# Mutating a nanobody against a DUF4268 protein

The target is a DUF4268 domain-containing protein from Bacteroidota: MYSKNEASLLKKEFWTAFGTYMKPIPSASGQFINWVNYKTGIKHLYFRADVTKRQASVSVEIVHSDNEERATLFEKLSMVQSLFAATTSGEWFWQPEVYDENGQPISRIIIVKENLNIFNKADWPGIISFLKEQLTGLDAFWILVKDSFEV

The starting nanobody, numbered sequentially like the target: QVQLVESGGGPVEAGGSLRLSCAASGRTFSIFAMAWFRQAPGKEREFLSVLLLSNDRTSIADSVKGRFTMSRDPAKITVYLQMNGLKPEDTAVYYCAAARGLPGSGSRLRFEVIDWGQGTQVTVSS

Structure prediction before any mutation:
Amino acid sequence: MYSKNEASLLKKEFWTAFGTYMKPIPSASGQFINWVNYKTGIKHLYFRADVTKRQASVSVEIVHSDNEERATLFEKLSMVQSLFAATTSGEWFWQPEVYDENGQPISRIIIVKENLNIFNKADWPGIISFLKEQLTGLDAFWILVKDSFEV
Amino acid sequence: QVQLVESGGGPVEAGGSLRLSCAASGRTFSIFAMAWFRQAPGKEREFLSVLLLSNDRTSIADSVKGRFTMSRDPAKITVYLQMNGLKPEDTAVYYCAAARGLPGSGSRLRFEVIDWGQGTQVTVSS
């Protein structure tokens, strides 16, 4: 088992390795971007990648204190759901209202791959492959639609 | 298909205390967490507290931290909201909610409400 320091260090090693792996891969825009800290260019709209001892995930999250603004943005994404499906792969869950541990409502679109453990280095190739596949698909989607989200 | 029955609401004077309870029945095996919310007239629903059934870990909203605590009966799926130092602004309908855990965001808790109680009125007079 890992101590808190060993676990923290191993997580840092993983994200460094993932960032290095993704560095030569350009966005669908043709530009090189930060895949670990993806910038959508739209306030309150985030693309997130996460990995734990049980799973890996990629998500689109809308975090906004105004419920109407959050619902409006989620509805705009729903209007292009068929294009989202055409540019991504796998089964994504569209969740109009979920709560974090502080009860903050968020809207999210998420895909999860189970049975992947960040603390097992043998899993790292599978985690990296999953994150790459889903983030590049999500980026391809975003490059096609982001102009319609700009104010 | 979880039935939630709240009780313990009613009128109370400012500075007073109430203990709300919520009993869950039906398909309770699907419940990951129980939560309390409230809704004052003309306001949006406000989160108050959530309790994880697996380990009794709780989270309390900052607006009521130090005054409200959430607990449960260890023998069954009945949860309580102890409300102390009540103020007129605490006047609201209080809702119990049953929630399932969600995949993703693994380092952070995410939950979705699957069933709501009918609510119990708390009225705090000055």

All structures and outcomes here are computed, not measured.

## Mutant 1

Problem: The starting nanobody, our first baseline, receives Ser107 to Thr, Leu109 to Phe and Phe111 to Arg in CDR3. Ser107 grazes the target, while Leu109 and Phe111 pair backbones with target Glu101 and Tyr99. True or false: this mutant would outperform the baseline.

Solution: False, it is predicted to underperform. No reliable pose emerges; disturbed backbone pairing is one possible cause.

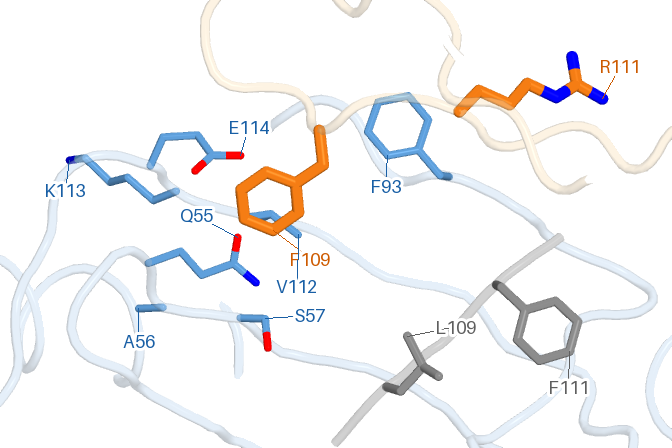
Leu109 to Phe and Phe111 to Arg, overlaid on the baseline pose near target Phe93 and Val112, with old side chains gray, new ones orange and target residues blue. Here and below, any dashes link polar atoms that lie close in one sampled model; the description keeps to bonds found in a majority of the models.

## Mutant 2

Problem: Evaluate how Asn55 to Asp and Arg110 to Ile affect affinity. Asn55, in CDR2, has no steady contact; Arg110 rests against target Asp100 and Ile106, near target Arg108.

Solution: Predicted affinity increases greatly, making this the baseline. Ile110 packs against target Val98, Asp100 and Arg108, and binder Arg108 gains a salt bridge to target Glu61, despite nearby target arginines. Trading charge repulsion for hydrophobic packing probably helps, though Asp55, still without a partner, is not tested separately.

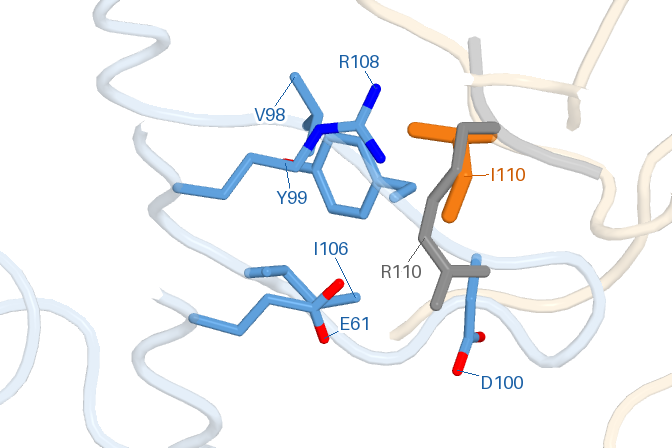
Arg110 to Ile beside target Val98, Asp100 and Arg108.

## Mutant 3

Problem: Does binding get worse or better with Ser59 to Pro, Arg108 to Lys and Phe111 to Leu? CDR2's Ser59 hydrogen-bonds to target Glu101, binder Arg108 pairs with target Glu61, and Phe111 lies against target Tyr99.

Solution: Much worse, the prediction says. Proline loses the hydrogen bond, lysine the salt bridge and leucine the side-chain packing. Any of these could matter.

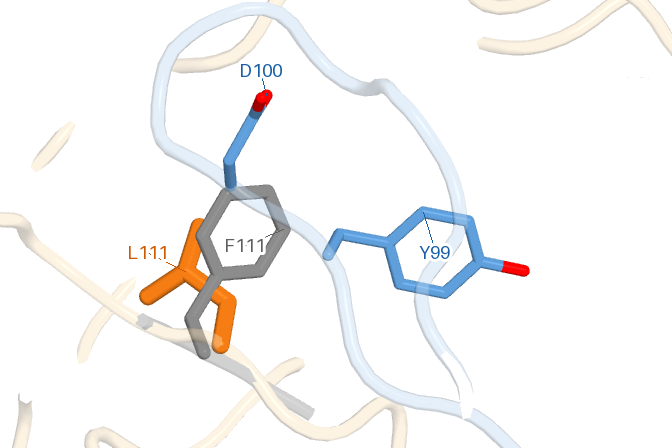
Phe111 to Leu beside target Tyr99 and Asp100.

## Mutant 4

Problem: Would a mutant with Asp56 to Gly, Gly101 to Arg and Ile110 to Arg outcompete the baseline? Only Ile110 has steady contacts, with target Val98, Asp100 and Arg108.

Solution: No, it is expected to lose badly. Its pose is uncertain, but restoring a positive charge near target Arg108 plausibly contributes.

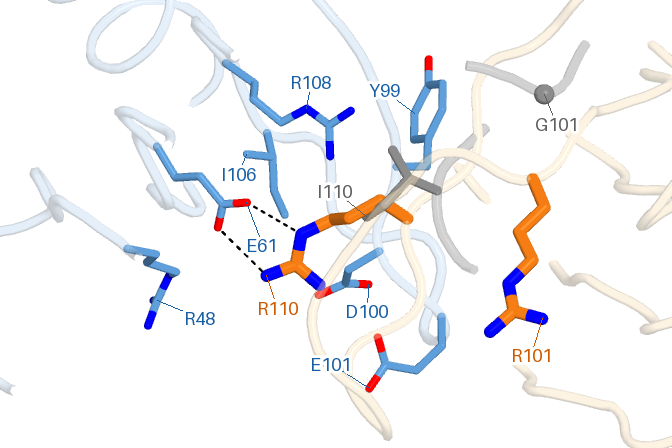
Ile110 to Arg and Gly101 to Arg, with target Asp100 and Arg108.

## Mutant 5

Problem: How would you describe the impact of Phe111 to Ile alone? Phe111 meets target Tyr99 through both backbone and side chain.

Solution: Negative for predicted binding. Ile111 keeps the backbone hydrogen bond but loses the packing, suggesting that covering target Tyr99 matters.

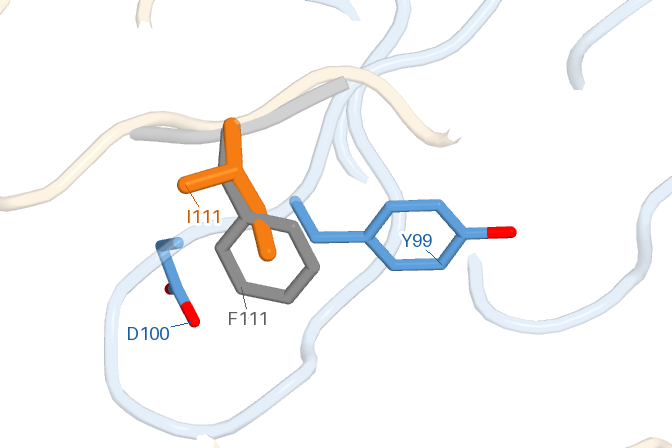
Phe111 to Ile beside target Tyr99 and Asp100.

## Mutant 6

Problem: Ala99 to Met changes a residue at the base of CDR3 that lacks steady target contact. True or false: this mutant would outperform the baseline.

Solution: True, it is predicted to bind better and becomes the baseline. Met99 reaches target Tyr99, while Phe111 shifts its packing to target Glu101 and Ser59 loses its bond there. The long, flexible side chain probably suits the aromatic surface.

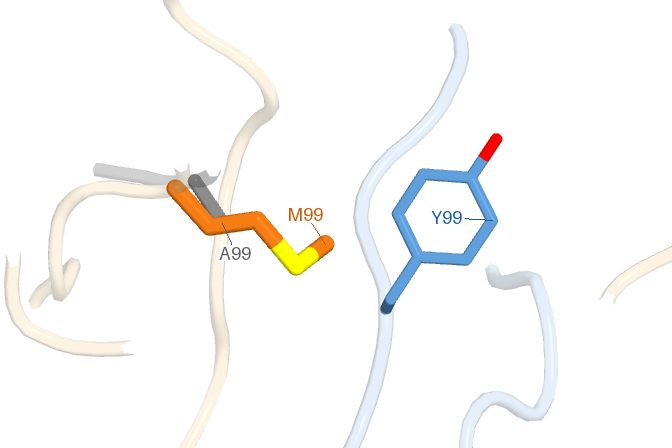
Ala99 to Met beside target Tyr99.

## Mutant 7

Problem: Evaluate the effect of Gly104 to Tyr on affinity. This CDR3 glycine's backbone hydrogen-bonds to target Gln55.

Solution: Computed affinity decreases sharply. Tyr104 lies against target Phe93, Arg108, Ile110 and Val112, and Ser107 gains a bond to target Asp50, but Pro103 loses its backbone bond to target Arg108. Fitting the ring here may displace the loop.

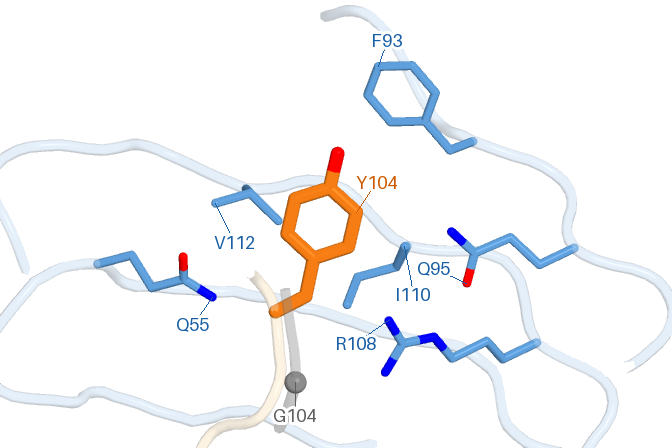
Gly104 to Tyr among target Phe93, Arg108, Ile110 and Val112.

## Mutant 8

Problem: Can you tell whether Phe111 to Lys makes binding worse or better? Phe111 now touches target Glu101 and pairs backbones with target Tyr99.

Solution: Far worse, by prediction, with no dependable pose. Despite the acidic neighbors, this position seems to need nonpolar bulk more than positive charge.

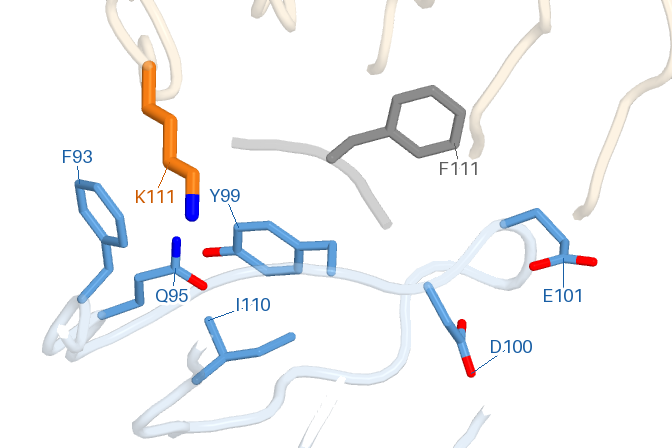
Phe111 to Lys, overlaid on the baseline pose near target Tyr99 and Glu101.

## Mutant 9

Problem: Would Ser59 to Thr, Arg108 to Ala and Leu109 to Phe together outcompete the baseline? Ser59 bonds to target Asn102, binder Arg108 to target Glu61, and Leu109 to target Glu101.

Solution: No, the mutant is predicted to fall far behind. Thr59 bonds to target Glu101 instead, Ala108 loses the salt bridge, and Phe109 still contacts target Glu101 but without backbone pairing. The losses may add up.

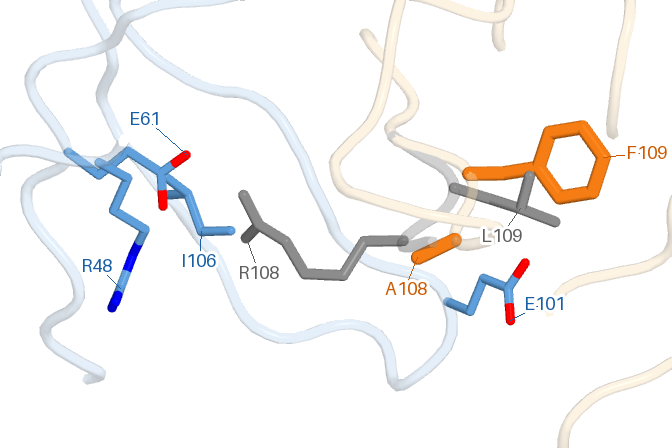
Leu109 to Phe and Arg108 to Ala, with target Glu61 and Glu101.

## Mutant 10

Problem: Describe the impact of Leu102 to Tyr with Phe111 to Tyr. These CDR3 residues touch target Val98 and Glu101, respectively.

Solution: Strongly negative for modelled binding. No trustworthy pose results; the larger, more polar side chains may fit poorly at either site.

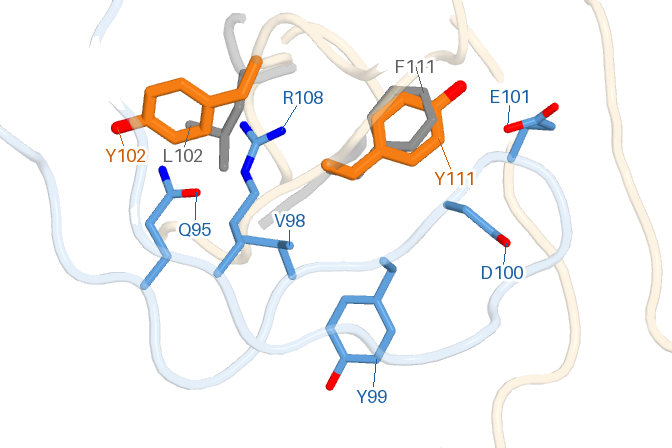
Leu102 to Tyr and Phe111 to Tyr, with target Val98, Tyr99 and Glu101.

## Mutant 11

Problem: True or false: Leu102 to Arg with Gly104 to Ser would outperform the baseline. Leu102 covers target Val98, and Gly104 bonds to target Gln55.

Solution: False, it is expected to underperform severely. Ser104 preserves the backbone bond, while Arg102 only brushes target Val98 and its surroundings. Lost hydrophobic packing is the likelier cause.

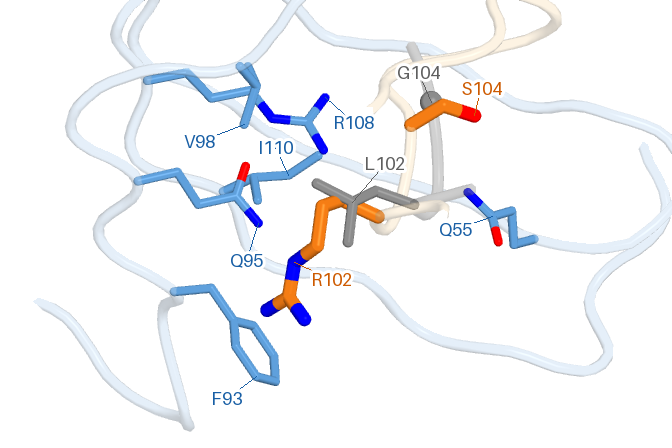
Leu102 to Arg and Gly104 to Ser, with target Gln55 and Val98.

## Mutant 12

Problem: Evaluate Arg57 to Thr, Ser59 to Leu and Gly106 to Val. Arg57 skims target Glu101, Ser59 bonds to target Asn102, and Gly106 lightly touches target Asp50 and Thr52.

Solution: Predicted affinity drops steeply, and the pose is unresolved. Leucine cannot make serine's side-chain hydrogen bond, and valine may crowd the loop, but neither effect is isolated.

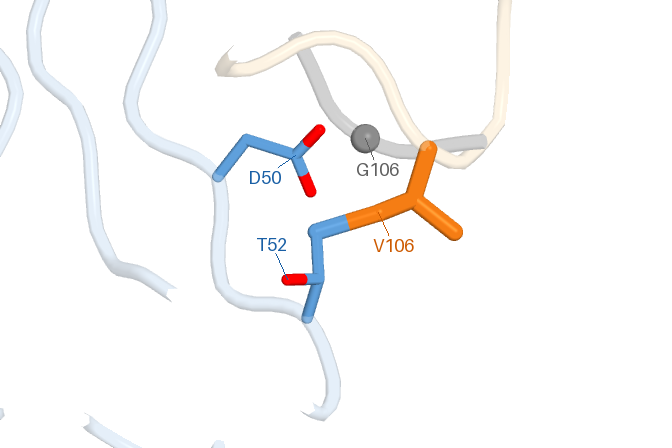
Gly106 to Val beside target Asp50 and Thr52.

## Mutant 13

Problem: Is binding worse or better with Ser105 to Asp? This CDR3 serine makes only glancing contact with target Asp50 and Arg108.

Solution: Worse, as modelled. Asp105 sits near target Asp50 and Glu61, whose repulsion probably outweighs any attraction to target Arg108.

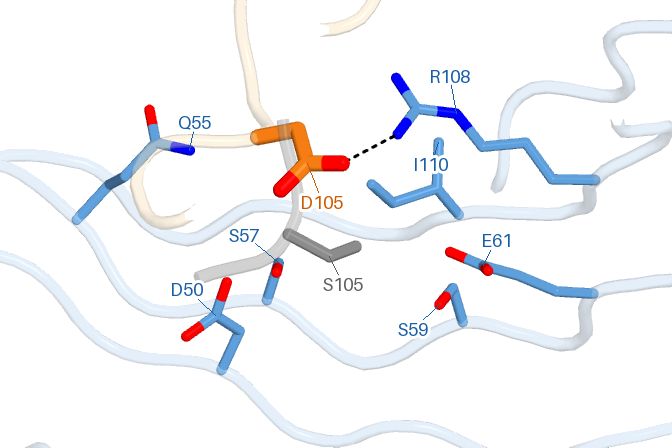
Ser105 to Asp among target Asp50, Glu61 and Arg108.

## Mutant 14

Problem: Would Gly104 to Tyr, Ser107 to Gly and Phe111 to Ile together outcompete the baseline? Gly104 bonds to target Gln55, Ser107 has no steady partner, and Phe111 contacts target Tyr99 and Glu101.

Solution: Yes, the mutant is predicted to win and becomes the baseline. Tyr104 rests on target Thr52, Gly107's backbone bonds to target Asp50, and Ile111 packs against target Tyr99. Ser59, Ser105 and Gly106 gain hydrogen bonds to target Glu101, Arg108 and Glu61, respectively. Tyr104 and Ile111 each hurt alone, so glycine may let the loop settle differently, although Met99 is also new since mutant 5.

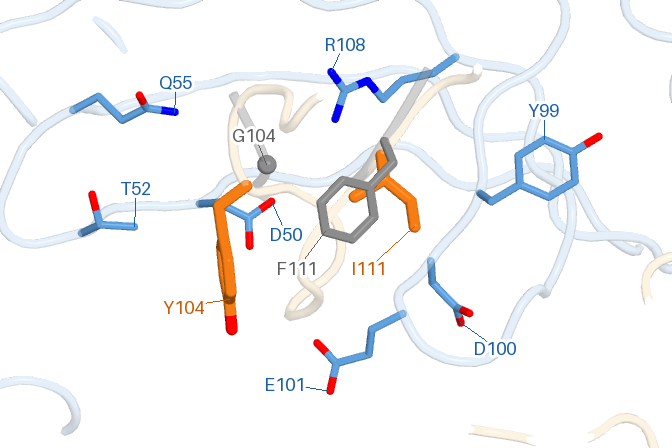
Gly104 to Tyr and Phe111 to Ile, with target Thr52 and Tyr99.

## Mutant 15

Problem: What impact would Ile111 to Ala have? Ile111 covers target Tyr99 and pairs with its backbone.

Solution: A strongly negative one on predicted binding. No convincing pose remains, and a methyl group is probably too small to maintain the packing.

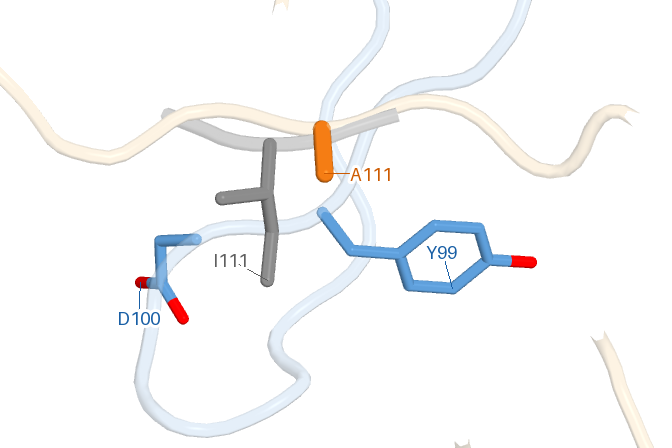
Ile111 to Ala beside target Tyr99 and Asp100.

## Mutant 16

Problem: True or false: Ser105 to Trp would outperform the baseline. Ser105 now hydrogen-bonds to target Glu61 and Arg108.

Solution: False, its computed binding is far weaker. The mutant cannot be placed reliably; the bulky indole plausibly overfills a small polar site.

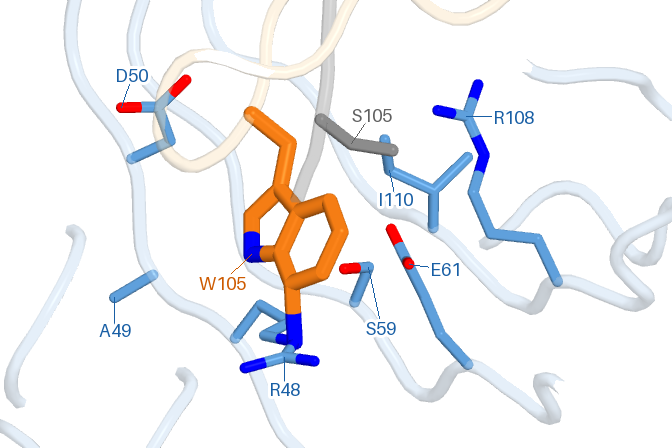
Ser105 to Trp among target Asp50, Glu61 and Arg108.

## Mutant 17

Problem: Evaluate Gly101 to Arg with Tyr104 to Gly. Gly101 has no steady contact, while Tyr104 leans on target Thr52.

Solution: Predicted affinity decreases. Arg101 finds no partner and Gly104 only grazes the target. Arg57 loses a salt bridge to target Glu101, and Ser105 and Gly106 lose bonds to target Arg108 and Glu61. Tyrosine may brace this loop, though Arg101 could also disturb it.

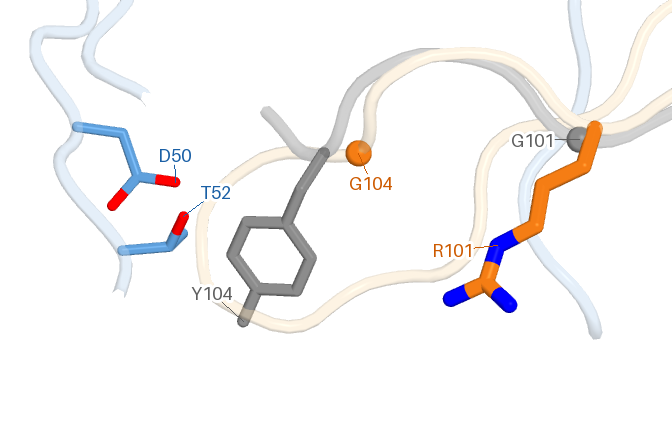
Tyr104 to Gly and Gly101 to Arg, with target Asp50 and Thr52.

## Mutant 18

Problem: Does binding get worse or better with Leu102 to Gln and Ile110 to Ala? Both original residues touch target Val98, and Ile110 also meets target Asp100 and Arg108.

Solution: Much worse, according to the prediction. The pose is undetermined, but both mutations remove nonpolar surface that probably grips target Val98.

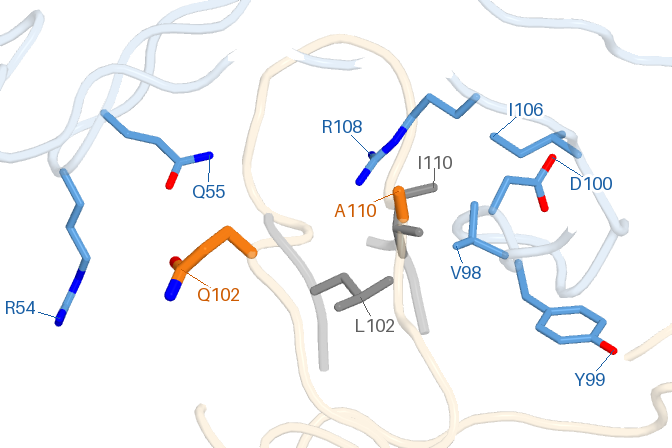
Leu102 to Gln and Ile110 to Ala, with target Val98, Asp100 and Arg108.

## What the target wants

The best design overall is mutant 14, predicted to bind far better than the start. It carries Asn55 to Asp, Ala99 to Met, Gly104 to Tyr, Ser107 to Gly, Arg110 to Ile and Phe111 to Ile.

Its sequence: QVQLVESGGGPVEAGGSLRLSCAASGRTFSIFAMAWFRQAPGKEREFLSVLLLSDDRTSIADSVKGRFTMSRDPAKITVYLQMNGLKPEDTAVYYCAAMRGLPYSGGRLIIEVIDWGQGTQVTVSS

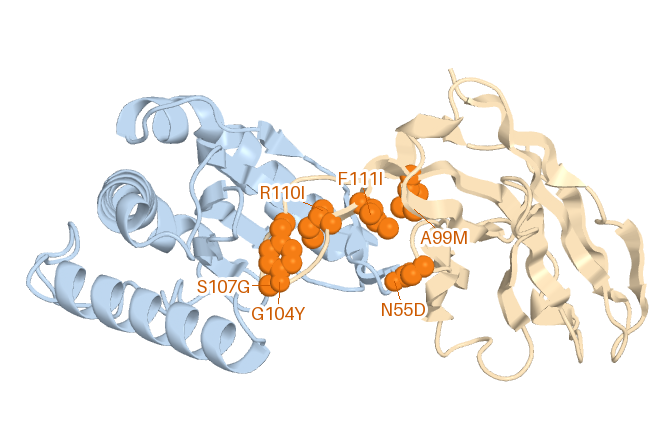
The final complex, with the target pale blue, the binder pale orange and side chains that differ from the start as orange spheres.

The predictions favor a CDR3 that pairs its backbone with target Tyr99 and Glu101 and lines that stretch with nonpolar side chains. Leu102 and Ile110 cover target Val98, Met99 and Ile111 join framework Phe37 around target Tyr99, and Leu109 rests on target Glu101.

Near target Asp50, Glu61 and Arg108, they favor small residues that hydrogen-bond: binder Ser105, Gly106 and Gly107. Tyr104 is favored only in the company of Gly107 and Ile111. In CDR2, Arg57 and Ser59 supply polar contacts to target Glu101 and Asn102.

On the binder, the predictions argue against acidic or bulky residues at 105 and against positively charged or tiny ones at 111. Combined mutations also suggest, less certainly, avoiding arginine at 110, polar residues at 102, and replacement of binder Arg108 or Leu109.